Designing a minibinder for an RlpA family protein

The binder covers a largely hydrophobic surface, made of loops and short stretches of strand and helix, on a septal ring lytic transglycosylase RlpA family protein from Chitinophagaceae. All structures and binding effects here are computed predictions, plausible but unmeasured.

Target sequence: MLGVSCKPRQHTAPSMPDIGSLGNEVGHAIIIPAILHGLTTASGEKYDSTRYTGAHKSLPFGTKVLVTHTLNGKTVTVKIIDRGLVGSGQVIALSKAAAMKLDTNKIISMPVRVRYQE

Starting binder, 94 residues: MSEEEYREERELLEELIEYLSFLVPYLEERVREWKRSGKPPESSSEGKKIRALIKKVKELLKEKSPHDEELVKKLRRLVGRIEKLLEELYEEEE

Each design is compared with the incumbent, the best binder so far. Replacements are always in the binder, whose first two helices face the target.

1. Q: In helix 1, E15 forms a salt bridge with target K96 and touches I107, while F22 rests on target I30 and I108. In helix 2, A52 meets target L39. How is predicted binding affected by E to R at position 15, F to W at 22 and A to R at 52? A: Very negatively. No reliable pose emerges. Charge repulsion near K96 or crowding by the larger side chains could be responsible.

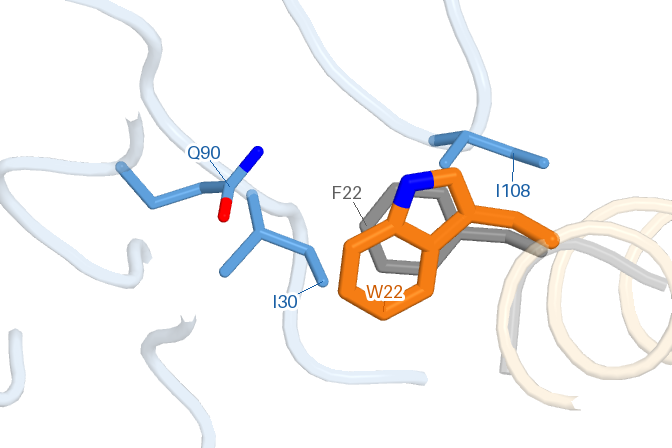
F to W at 22 near target I30, Q90 and I108, with the old side chain gray, the new one orange and target residues blue. Here and below, any dashes link polar atoms that lie close in one sampled model; only those that persist from model to model count as bonds in the text.

2. Q: L16 touches target I35, E18 target I107 and I108, and L53 in helix 2 target L36. Is the variant with L to F at position 16, E to K at 18 and L to I at 53 predicted to be better, worse or tied? A: Far worse, with no dependable placement. Two replacements stay hydrophobic, so shape may matter, but the reversed charge could also be at fault.

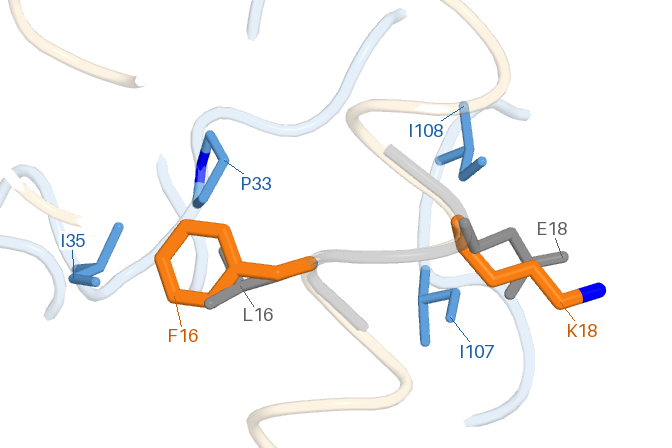
E to K at 18 and L to F at 16, with target P33, I35, I107 and I108.

3. Q: F22 lies against target I30 and I108. Would F to D at position 22 make the binder better? A: Probably not; the prediction is worse. D22 keeps no steady contact, although Y19 gains target L85 and K56 gains target L39. A short, charged side chain likely makes poor cover for isoleucines.

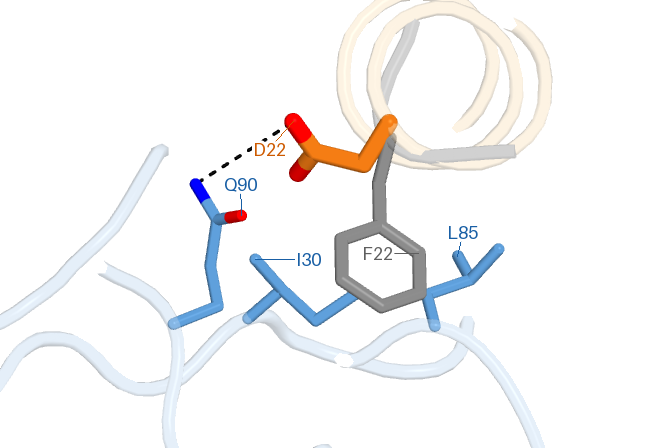
F to D at 22, with target I30, L85 and Q90.

4. Q: E15 contacts target K96 and I107, while L16 and helix 2's K56 share target I35. What happens to predicted binding with E to Q at position 15, L to K at 16 and K to E at 56? A: It falls sharply, and the pose becomes uncertain. Losing the salt bridge or putting a charge against I35 may contribute.

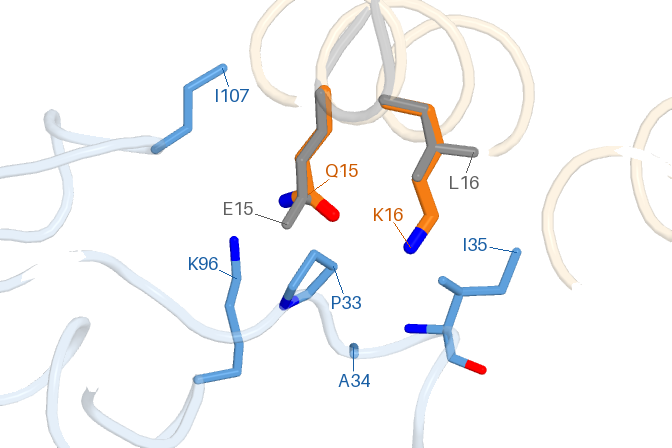
E to Q at 15 and L to K at 16, with target P33, I35, K96 and I107.

5. Q: Y19, in helix 1, rests on target I30 and P33. Which tag fits the prediction for Y to Q at position 19: better, worse or tie? A: Worse, by a wide margin. This replacement alone leaves no trustworthy pose, suggesting that the broad ring anchors the helix as a flexible amide cannot.

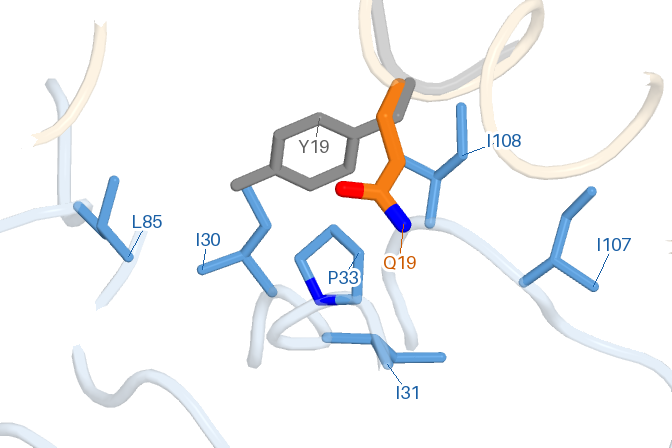
Y to Q at 19, with target I30, P33, L85 and I108.

6. Q: E18 touches target I107 and I108, loop residue P41 has no steady contact, and E46 in helix 2 grazes target L85 and V86. Would E to N at position 18, P to G at 41 and E to D at 46 help? A: Probably not; the model looks worse. None of the new residues holds a contact. The binder shifts, parting L16 from target I35 and F22 from target I108. Shorter side chains or a looser loop might explain it.

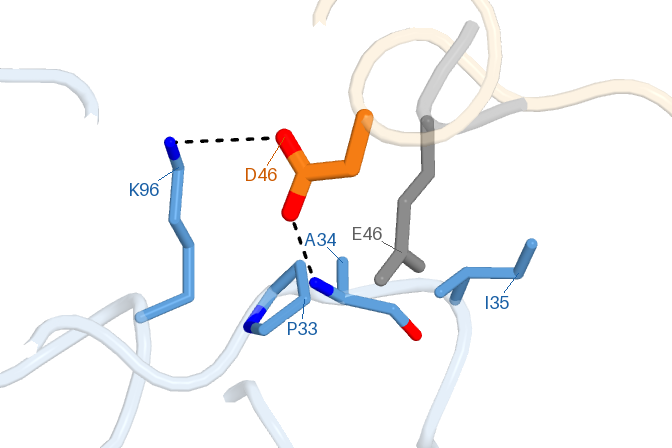
E to D at 46, with target P33, A34, I35 and K96.

7. Q: L23, in helix 1, has no steady target contact. How is predicted binding affected by L to V at position 23? A: Positively, and this becomes the incumbent. V23 only brushes target L85, but F22 and Y26 now settle against it. F22 leaves target I108, and E15 gains target P33. The smaller side chain may make room for L85 among the aromatic rings.

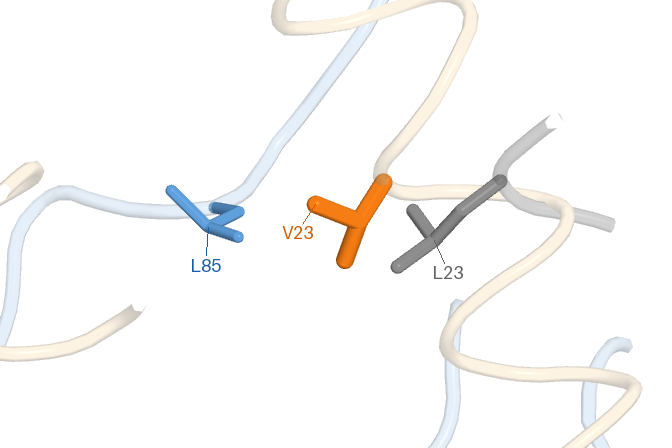
L to V at 23, with target L85.

8. Q: E15 now contacts target P33 and K96, E18 target I107 and I108, and I50 in helix 2 target L85. Tag the prediction for E to K at position 15, E to R at 18 and I to L at 50: better, worse or tie. A: Much worse, without a reliable pose. Added positive charge may repel the target's nearby lysines, though the reshaped position 50 could matter too.

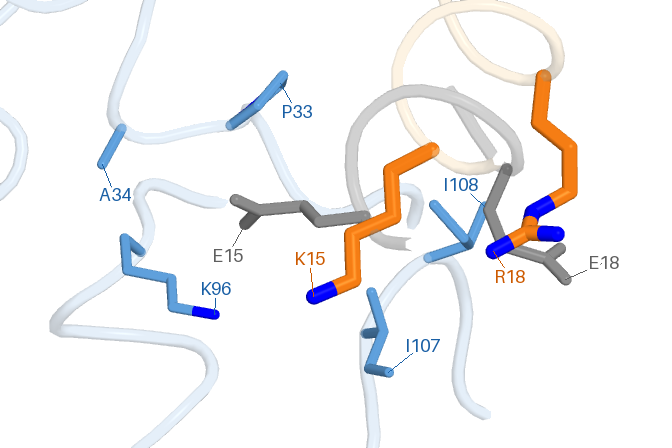
E to K at 15 and E to R at 18, with target P33, K96, I107 and I108.

9. Q: E15 meets target P33 and K96, Y19 covers target I30, P33 and I108, and V57 in helix 2 grazes target I35. Would E to F at position 15, Y to L at 19 and V to A at 57 improve the binder? A: Probably not; it is predicted to be far worse, with no convincing placement. Losing the Y19 ring is a suspect, given design 5, but is not isolated here.

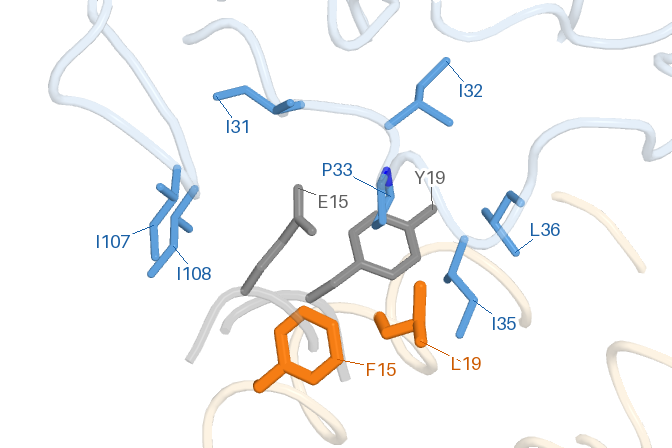
Y to L at 19 and E to F at 15, with target P33, I35, L36, I107 and I108.

10. Q: E18 touches target I107 and I108, F22 target I30, L85 and G87, and helix 1's Y26 target L85 and G87. How does predicted binding respond to E to N at position 18, F to N at 22 and Y to N at 26? A: Negatively. N18 keeps I108, N22 keeps I30 and hydrogen-bonds to target Q90, and N26 merely skims the L85 loop. E46 and I50 also lose L85. The hydrogen bond apparently cannot make up for the lost packing.

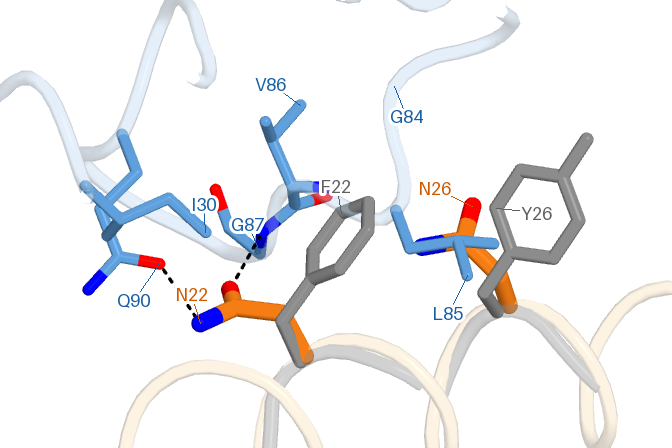
F to N at 22 and Y to N at 26, with target I30, L85, G87 and Q90.

11. Q: F22 contacts target I30, L85 and G87. Is F to G at position 22 predicted to be better, worse or a tie? A: Worse. G22 hardly reaches target V86, G87 and Q90. The binder shifts, with L16 trading target I35 for P33. Glycine probably leaves a gap and may loosen the helix.

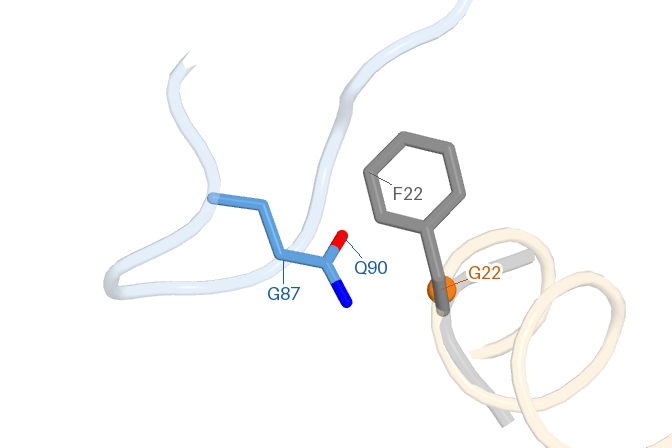
F to G at 22, with target G87 and Q90.

12. Q: E15 contacts target P33 and K96, Y26 target L85 and G87, and E46 target L85. Would E to D at position 15, Y to N at 26 and E to I at 46 make a better binder? A: Probably not; the prediction is far worse. D15 retains the salt bridge, but the pose moves, and N26 and I46 only graze the target's G84 to G87 loop. Losing hold of L85 may be the cost.

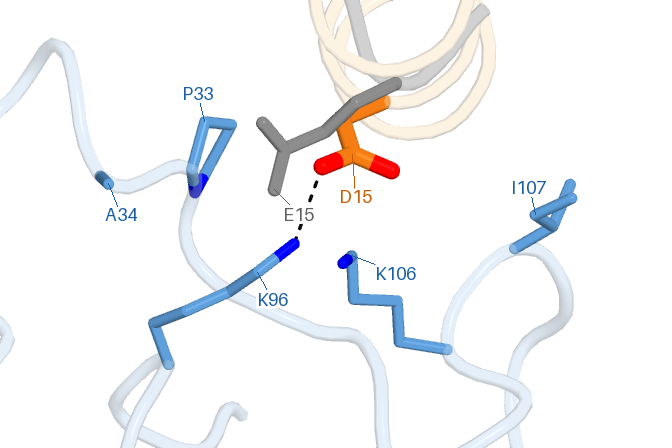
E to D at 15, with target P33, K96, K106 and I107.

13. Q: E15 contacts target P33 and K96, P25 in helix 1 has no steady contact, and A52 touches target L39. How is predicted binding affected by E to I at position 15, P to E at 25 and A to G at 52? A: Positively, so all three join V23 in the new incumbent. I15 gives up the salt bridge and lies against target K106, I107 and I108. E25 makes no steady contact, and G52 just brushes L39. New hydrophobic packing could help, as could removing a helix-breaking proline, but the credit cannot be divided.

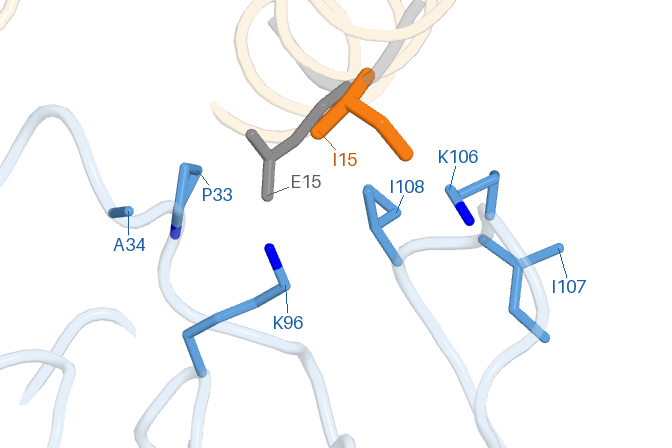
E to I at 15, with target K96, K106, I107 and I108.

14. Q: K56 lies along target I35 and L39 and hydrogen-bonds to the backbone of target H37. Which tag suits the prediction for K to L at position 56: better, worse or tie? A: Far worse, with no dependable pose. Lysine seems to do two jobs, packing with its carbon chain and bonding with its tip, and leucine cannot do the second.

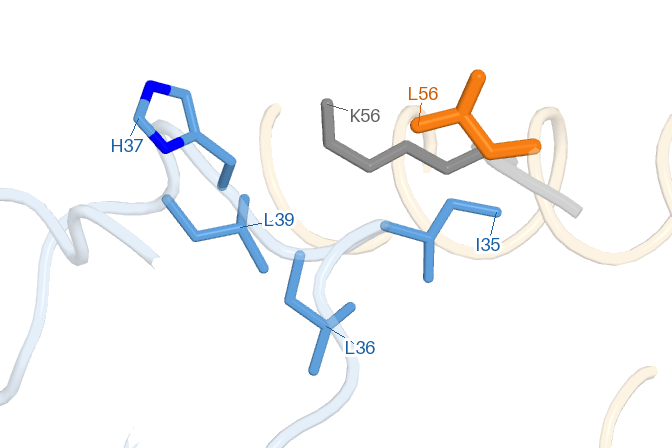
K to L at 56, with target I35, L36, H37 and L39.

15. Q: Y26 covers target L85, V86 and G87. Would Y to N at position 26 alone improve the binder? A: Probably not; the model looks far worse. N26 still touches L85 and V86 and hydrogen-bonds to the V86 and G87 backbone, while K49 loses its bond to the backbone of target G84. The ring's broad coverage is probably worth more than the new bonds.

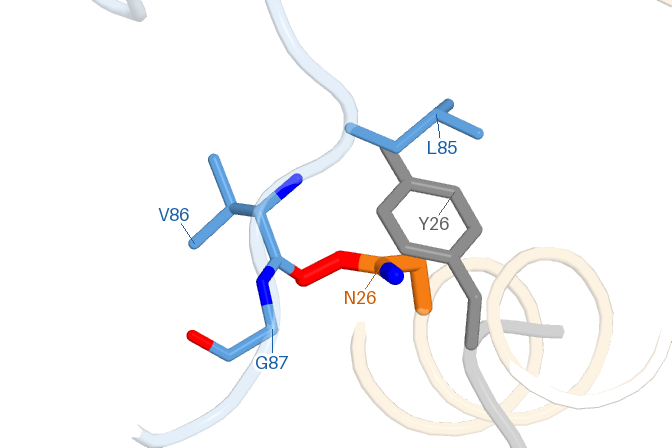
Y to N at 26, with target L85, V86 and G87.

16. Q: L60, in helix 2, only skims target I35. What does L to Y at position 60 do to predicted binding? A: It lowers it greatly. Y60 skims I35 too, and K56 gains target L36. These contacts do not explain the drop.

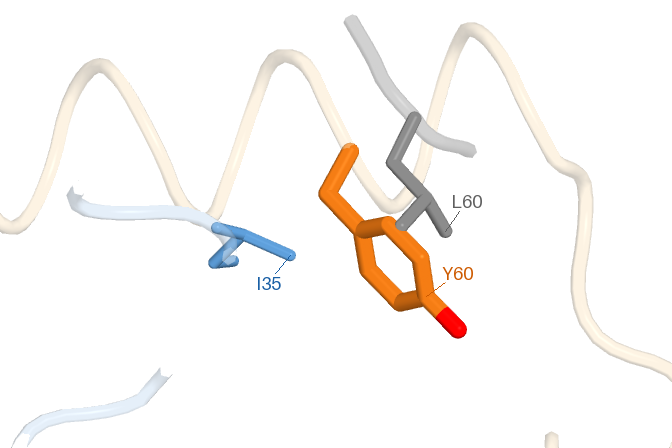
L to Y at 60, with target I35.

17. Q: E18 touches target I108, K56 contacts target I35, H37 and L39, and V57 grazes target I35. Tag the prediction for E to F at position 18, K to L at 56 and V to L at 57: better, worse or tie. A: Much worse, with no reliable placement. L56 does this alone in design 14, so little can be learned about the other two.

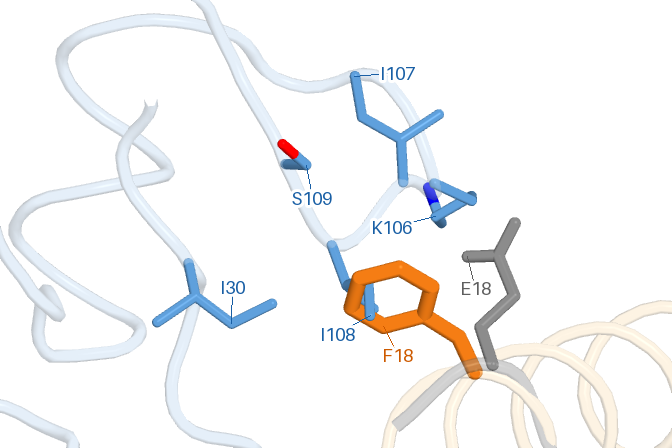
E to F at 18, with target I30, K106, I107 and I108.

18. Q: L16 rests against target I35. Would L to A at position 16 make the binder better? A: Probably not; it is predicted to be far worse, and the pose is uncertain. Alanine is likely too short to cover I35.

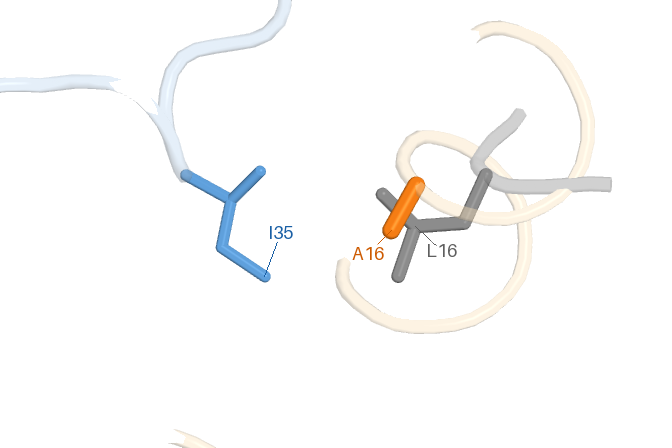
L to A at 16, with target I35.

The best overall is design 13, carrying L to V at position 23, E to I at 15, P to E at 25 and A to G at 52. It is predicted to be far better than the starting binder, with a confidently modelled interface.

Final binder: MSEEEYREERELLEILIEYLSFVVEYLEERVREWKRSGKPPESSSEGKKIRGLIKKVKELLKEKSPHDEELVKKLRRLVGRIEKLLEELYEEEE

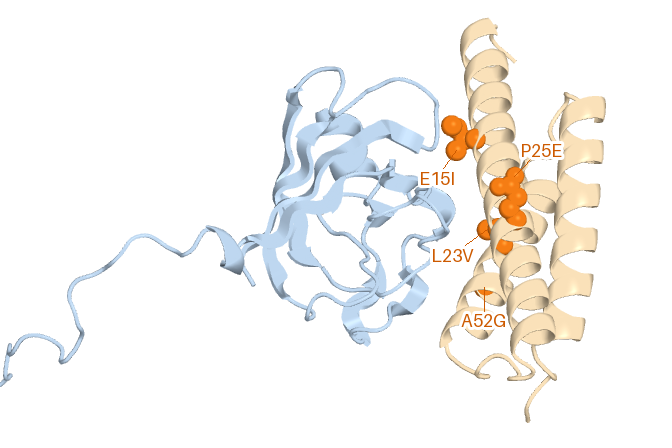
The final complex, with the target pale blue, the binder pale orange and side chains that differ from the start as orange spheres.

For this target, the predictions favor broad hydrophobic coverage from helix 1: aromatic rings at binder positions 19, 22 and 26 over target I30, P33 and the L85 loop, leucine at 16 against target I35, and a compact valine at 23 beside target L85. Isoleucine at 15 fits target K106 to I108, though its benefit is seen only in combination.

In helix 2, they favor lysine at 56, which both packs and reaches the target H37 backbone. The best model also pairs K49 with target D82, I50 with target L85 and L53 with target L36, although none of these is tested alone.

The predictions argue against swapping the rings for small or polar residues, even when hydrogen bonds appear, and against alanine at 16, leucine at 56 or tyrosine at 60. Positive charge at 15 or 18 also looks risky, but is tried only alongside other replacements.